Shaping a nanobody against a DUF2190 family protein

The site on this DUF2190 family protein posed a mixed chemical problem. Built largely from loops, with a few strand residues alongside, it set leucine, proline and methionine side chains among glycines, backbone polar groups and acidic residues. A binder had to cover the nonpolar patches while supplying hydrogen bonds to any polar groups it shielded from water.

Target sequence: MKARYVQRGDAVDFIPSVDLEAGEIVRLGNLIGVTKIPVKAGTRGTLALAGIFDVLKPAGMTFTAGSSVYWDSSLGAANKNGVLIGIAVQYAAAKSEIVQVLLNYSTQNQNGSSSGVEAEWLPL

Starting nanobody (VHH) sequence: EVQLVESGGGLVQTGDSLRLSCAASGSILDEYSTAWFRQAPGKQRELVARVWPSGSTYYADFAKVRFTISRDTAKQTVYLQMSSLRPEDTAVYYCAVYKDEKYYWGQGTQVTVSS

This is the structural model for those sequences.
């Protein structure tokens, strides 16, 4: 048996050391989690590890579909560097207040040569 | 270039109100979001509120009830109305804008709230 589906794995339990609001971006080892509801310090809560989330960004900043999105806690906004949280799933225009992020995905450079089947993001 | 000039800080008492102003150069407010940040002694700078060109706003949790960000686009000025001030609101308040892939910061205005 090479692999067997066991269950959907898109959230985990955790116990925070501080009170967290809903929509908190939390580092869990090599993963990023997002709280969907408030969690009190010392109590069990749940982190979403998957999904598409609206993340605040400043006007004037753009993201192309498939580009990496970072969270910068000192600025309270998405940025081009900081803690990697995922990839933009569609173009985020300069005037947009948010960027839509597919959580815990990263772009990896494929080797420079083209091989196999490729697809493109949907147009703006 | 981007120029941001804060004013309106000062010494006030607990429970007082205060309005900060940030004059922005050119037509900055028409294209870029503007934000207020604050930095208390020994603390990291933190977001207070942001306003987008659309007029939409975002507030940090501590500011949601007591503070109001607004703007006058004709004057290219952003305001922070602070009400029910507390000693923990004591900080240097900075105006900032994101443009050209970086943040521009004003010089800051001191707000001190005495008990």
């Amino acid at each position: 048996m090479k692999a067997r589906y066991v269950q959907r794995g898109d959230a985990v339990d955790f116990i925070p050391s501080v009170d967290l609001e809903a929509g908190e971006i939390v580092r869990l080892g090599n993963l990023i989690g997002v709280t969907k509801i408030p969690v009190k310090a010392g109590t069990r809560g749940t982190l979403a590890l998957a999904g598409i989330f609206d993340v605040l960004k400043p006007a004037g900043m753009t993201f192309t579909a498939g580009s990496s999105v970072y969270w910068d806690s000192s600025l309270g906004a998405a940025n081009k560097n900081g803690v990697l949280i995922g990839i933009a799933v569609q173009y985020a225009a300069a005037k947009s207040e948010i960027v839509q992020v597919l959580l815990n995905y990263s772009t990896q450079n494929q080797n420079g040569s083209s091989s196999g089947v490729e697809a493109e993001w949907l147009p703006l | 270039e981007v120029q941001l000039v804060e004013s309106g800080g000062g010494l006030v008492q607990t429970g007082d109100s205060l309005r900060l102003s940030c004059a922005a150069s050119g037509s900055i407010l028409d294209e870029y979001s503007t934000a207020w940040f604050r930095q208390a002694p020994g603390k990291q700078r933190e977001l207070v509120a942001r306003v987008w060109p659309s007029g939409s706003t975002y507030y940090a949790d501590f500011a949601k009830v007591r503070f109001t960000i607004s703007r006058d686009t004709a004057k290219q000025t952003v305001y922070l109305q602070m009400s029910s001030l507390r000693p923990e609101d004591t900080a240097v308040y900075y105006c900032a804008v994101y443009k050209d892939e970086k943040y521009y910061w004003g010089q800051g205005t001191q707000v001190t709230v005495s008990s």

Every structure and every effect on binding described here came from computation, and none was measured. Residues are numbered sequentially along each chain, not by an antibody scheme. Each trial made one substitution in the baseline, the best binder up to that point.

Trial 1 made Y98G in CDR3, removing a tyrosine that lay against target P58, G60 and M61. The variant ranked far lower than the starting design. It could not be placed on the target with confidence, plausibly because glycine left nothing to cover that loop and also made CDR3 more flexible.

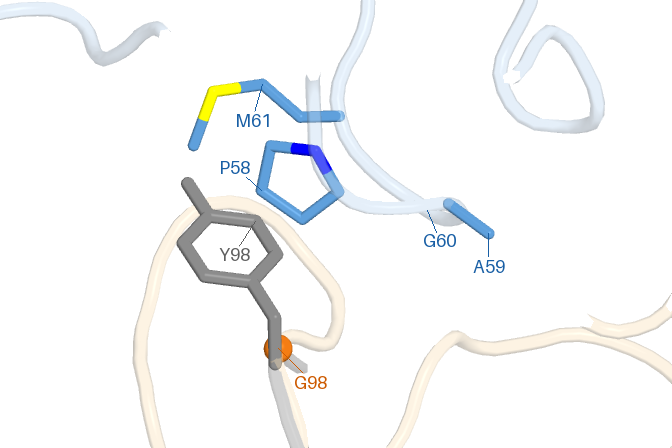
Y98G near target P58, A59, G60 and M61, with the old side chain in gray, the new residue in orange and target residues in blue. In every panel, a dashed line is a polar contact in that particular model; a bond that most other predictions lack is treated as absent in the text.

Trial 2 tested Y103R, also in CDR3, where the tyrosine touched target L75. By the model, this binder was far less likely to bind. No reliable pose emerged, and a charged guanidinium group was probably a poor partner for a leucine side chain.

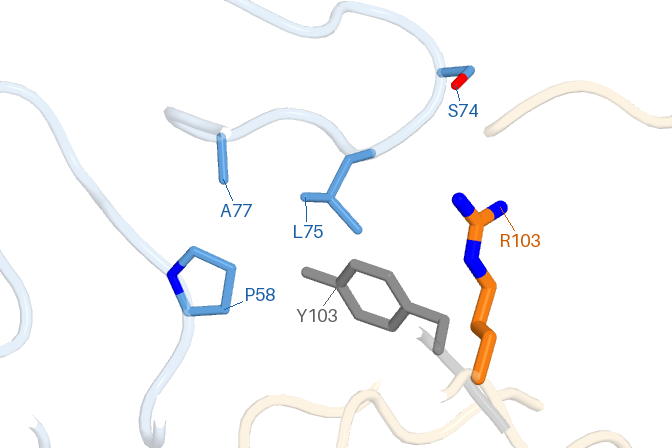
Y103R with target P58, S74, L75 and A77.

Trial 3 introduced P53S in CDR2, replacing a proline that rested on target A59. The design ranked higher and became the baseline. S53 hydrogen-bonded to target E97 through both backbone and side chain, while binder Y32 picked up the contact with target A59 and binder S54 lost its bond to E97. Proline has neither an amide hydrogen nor a hydroxyl, so the gain likely came from offering these donors to the carboxylate.

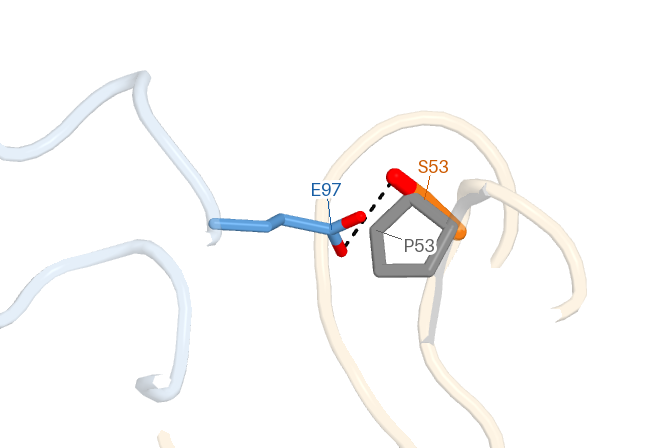
P53S beside target E97, with the old binder laid onto the new pose.

In trial 4, Y98F took the hydroxyl off the ring that covered target P58, G60 and M61. The ranking was essentially unchanged, and the baseline kept its tyrosine. Phenylalanine touched the same residues, suggesting that the ring did the work at this position.

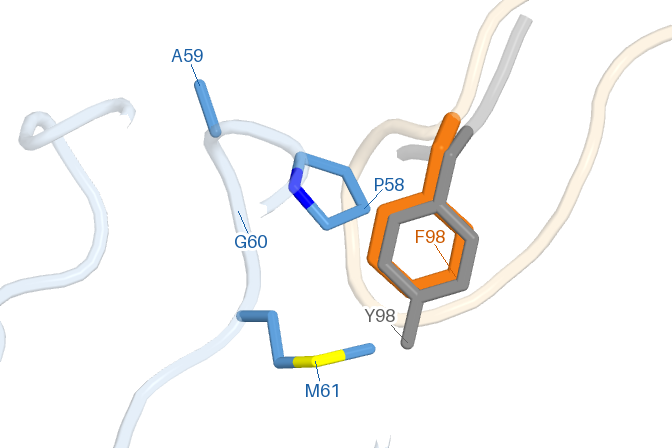
Y98F alongside target P58, A59, G60 and M61.

Trial 5 made R50M in CDR2, where the arginine hydrogen-bonded to the backbone of target L75. The substitution was predicted to destabilize the complex greatly, and it left no dependable binding geometry. Methionine is long and flexible like arginine, but its side chain cannot donate a hydrogen bond, which may have been the decisive loss.

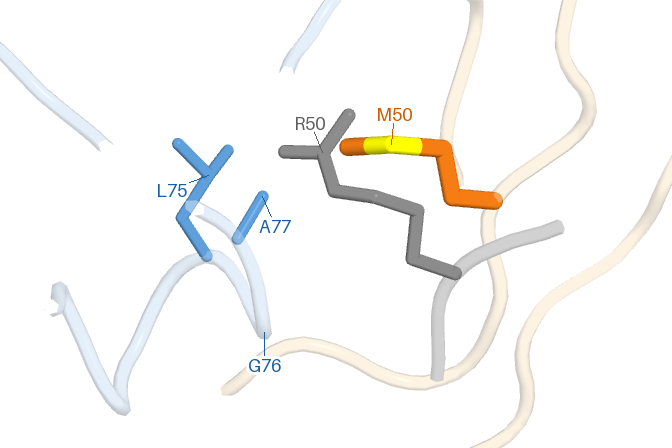
R50M near target L75, G76 and A77.

Trial 6 tried Y58L in CDR2. This tyrosine had started out against target L56, but in the current baseline it lay on target W71 and G76. The variant ranked far lower, and its position on the target was uncertain. A flat ring can lie closely against tryptophan and glycine backbone, a fit that the shorter, branched leucine probably could not reproduce.

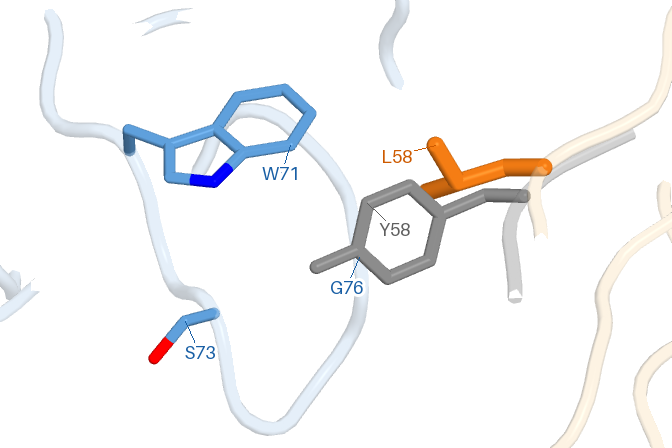
Y58L with target W71, S73 and G76.

Trial 7 made Y103F at the binder tyrosine that met target L75. By the model, the variant was about as likely to bind as the baseline, and it was not carried forward. Phenylalanine still touched L75, although framework residue F37 of the binder no longer did. The hydroxyl appeared to add little.

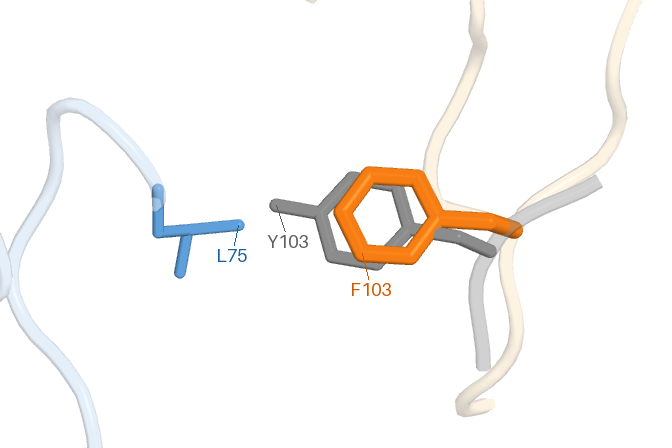
Y103F next to target L75.

In trial 8, Y103L exchanged that same ring on target L75 for an aliphatic side chain. This was predicted to stabilize the complex, and the baseline now carried both P53S and Y103L. L103 kept the contact with L75, while binder F37 again lost it. Leucine may have fitted against leucine more snugly than either ring, though the contacts alone did not explain its advantage over phenylalanine.

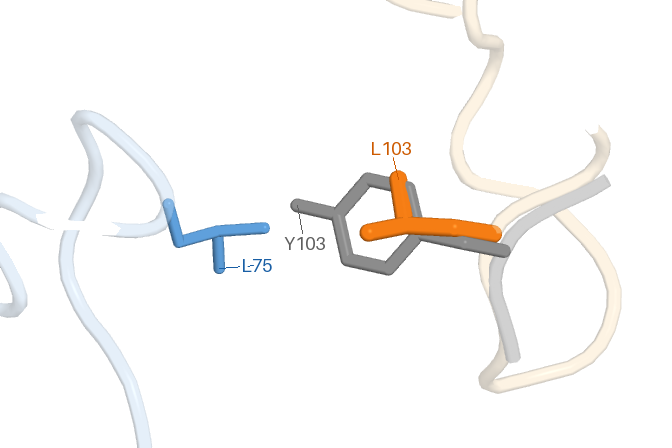
Y103L next to target L75.

Trial 9 tested R50F. In this baseline the arginine both leaned on target L75 and hydrogen-bonded to its backbone. The model judged the variant far less likely to bind and found no trustworthy pose. Phenylalanine offered nonpolar surface, but its rigid ring presumably could not stand in for a flexible side chain ending in hydrogen-bond donors.

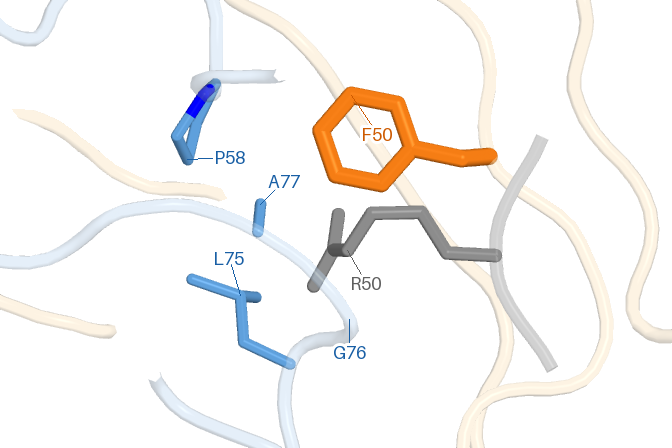
R50F among target P58, L75, G76 and A77.

Trial 10 made Y58M at the tyrosine lying on target W71 and G76. The design ranked far below the baseline. Methionine still reached both residues, but binder L47 lost touch with target L75. These contacts hardly accounted for so large a drop; taken with Y58L, the result suggested a need for tyrosine's shape or hydroxyl beyond simple hydrophobicity.

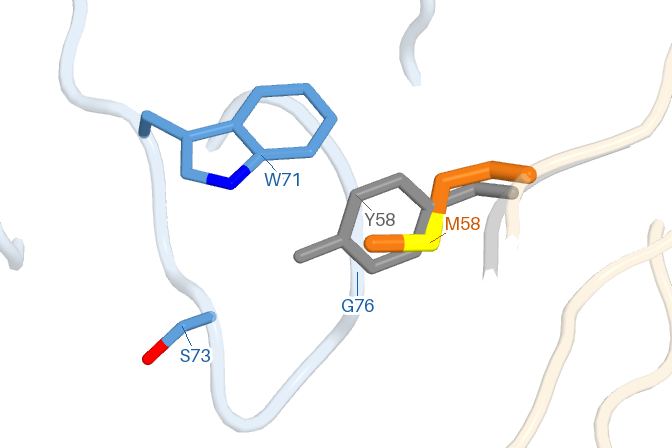
Y58M with target W71, S73 and G76.

Trial 11 repeated Y98F in the newer baseline, where the tyrosine contacted target P58 and M61. Predicted stability stayed about level, and tyrosine was retained. Phenylalanine preserved those contacts, again implying that the hydroxyl was dispensable.

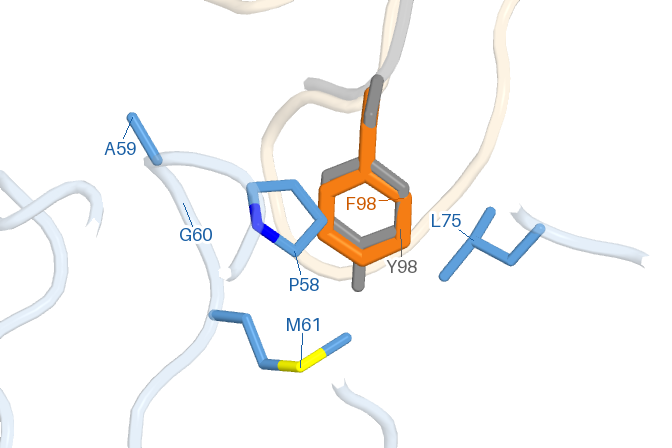
Y98F near target P58, A59, G60, M61 and L75.

Trial 12 replaced the same ring over target P58 and M61 through Y98L. The variant ranked lower. Leucine held on to P58 but not M61, and new contacts of binder E101 with target M61 and binder W52 with target G76 did not make up the difference. An aromatic ring seemed better able to span the proline and the methionine together.

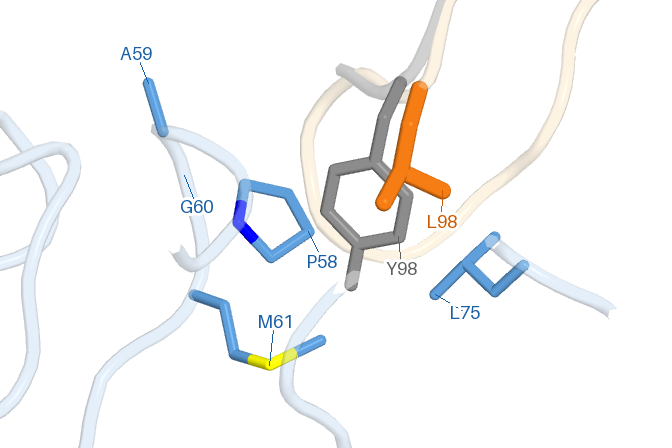
Y98L near target P58, A59, G60, M61 and L75.

In trial 13, R50G deleted the side chain that lay along target L75 and bonded to its backbone. A large destabilization of the complex was predicted, with no convincing placement of the binder. Methionine, phenylalanine and glycine differ widely in size but all lack arginine's charge and side-chain donors, which pointed to the polar tip as the important feature.

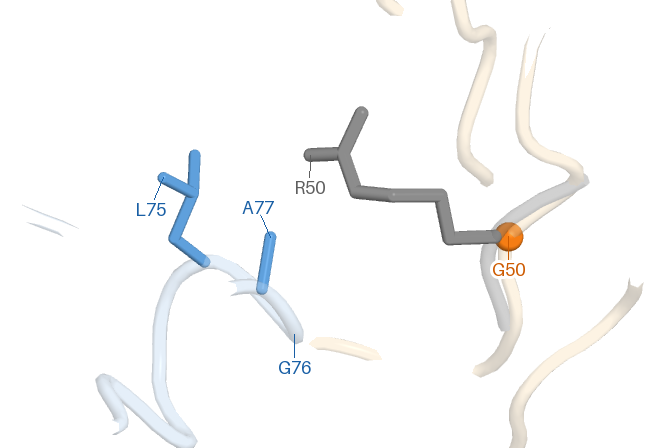
R50G with target L75, G76 and A77, the variant laid onto the earlier design's pose.

Trial 14 made Y32E in CDR1, where the tyrosine sat against target A59. This binder was much less likely to bind, by the model. Glutamate only grazed A59. The substitution probably gave up useful cover of the alanine's methyl group, and it also brought negative charge toward a site that already held acidic residues.

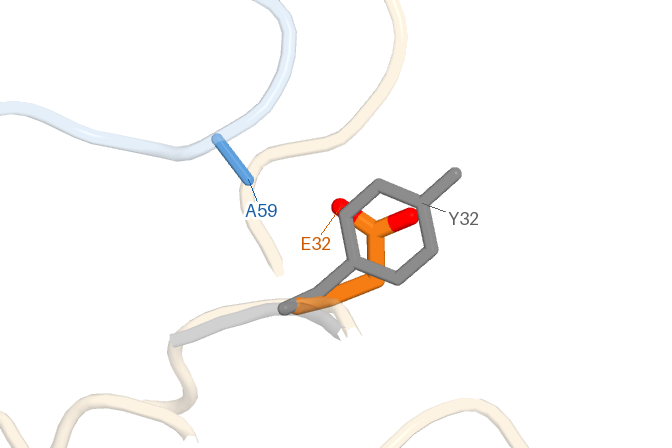
Y32E beside target A59.

Trial 15 tested S53L at the serine whose backbone and hydroxyl bonded to target E97. The design ranked far lower. Leucine kept the backbone bond, but its side chain could only press against E97. Binder W52 gained contact with target G76 and stopped packing against target K57, while binder L47 and S56 parted from target L75 and L56, respectively. A bulky nonpolar group beside the carboxylate likely cost a hydrogen bond and disturbed the wider fit.

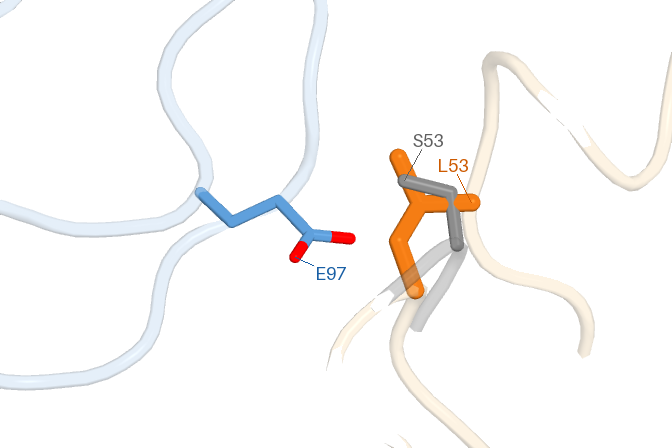
S53L beside target E97.

Trial 16 made S54G at the neighboring CDR2 serine, which in this baseline also bonded to target E97 through backbone and side chain. The ranking scarcely moved, and serine stayed. Glycine retained the backbone bond, so the hydroxyl at this position appeared to contribute little.

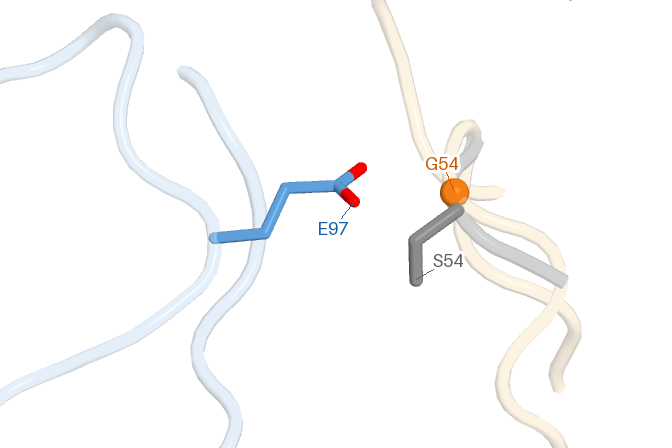
S54G beside target E97.

Trial 17 introduced W52R in CDR2. The tryptophan contacted target L56, K57, A77 and E97 and hydrogen-bonded to the K57 backbone. The substitution was predicted to destabilize the complex severely, and no credible pose was found. Arginine can donate hydrogen bonds and might have paired with E97, but it probably could not replace the broad, rigid surface of the indole.

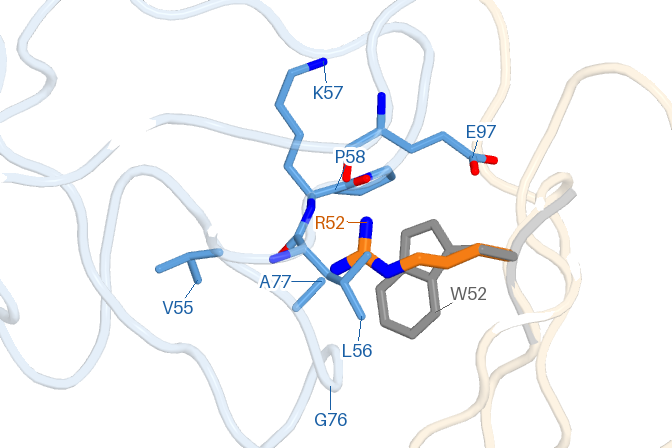
W52R among target V55, L56, K57, P58, G76, A77 and E97, the variant laid onto the earlier design's pose.

The best design overall was the baseline set in trial 8, carrying P53S and Y103L. It ranked far higher than the starting nanobody, although its predicted interface was only moderately confident.

Final sequence: EVQLVESGGGLVQTGDSLRLSCAASGSILDEYSTAWFRQAPGKQRELVARVWSSGSTYYADFAKVRFTISRDTAKQTVYLQMSSLRPEDTAVYYCAVYKDEKLYWGQGTQVTVSS

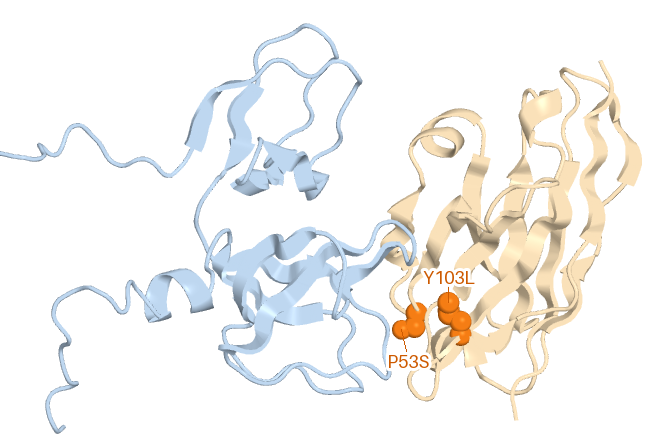
The whole final complex, with the target in pale blue, the binder in pale orange and the side chains changed by P53S and Y103L as orange spheres.

The predictions favored a binder anchored by CDR2, with tryptophan at 52 across target L56 and K57, arginine at 50 reaching the backbone of target L75, and tyrosine at 58 on target W71 and G76. Target E97 was best met by backbone donors and a small polar side chain at binder position 53, while position 54 accepted serine or glycine. Around this core, the preferred packing came from tyrosine at 32 on target A59, tyrosine or phenylalanine at 98 across target P58 and M61, and leucine at 103 against target L75. The model disfavored charged replacements at binder positions 32, 52 and 103, nonpolar bulk at 53, loss of the arginine at 50, and trading the rings at 58 and 98 for nonaromatic residues.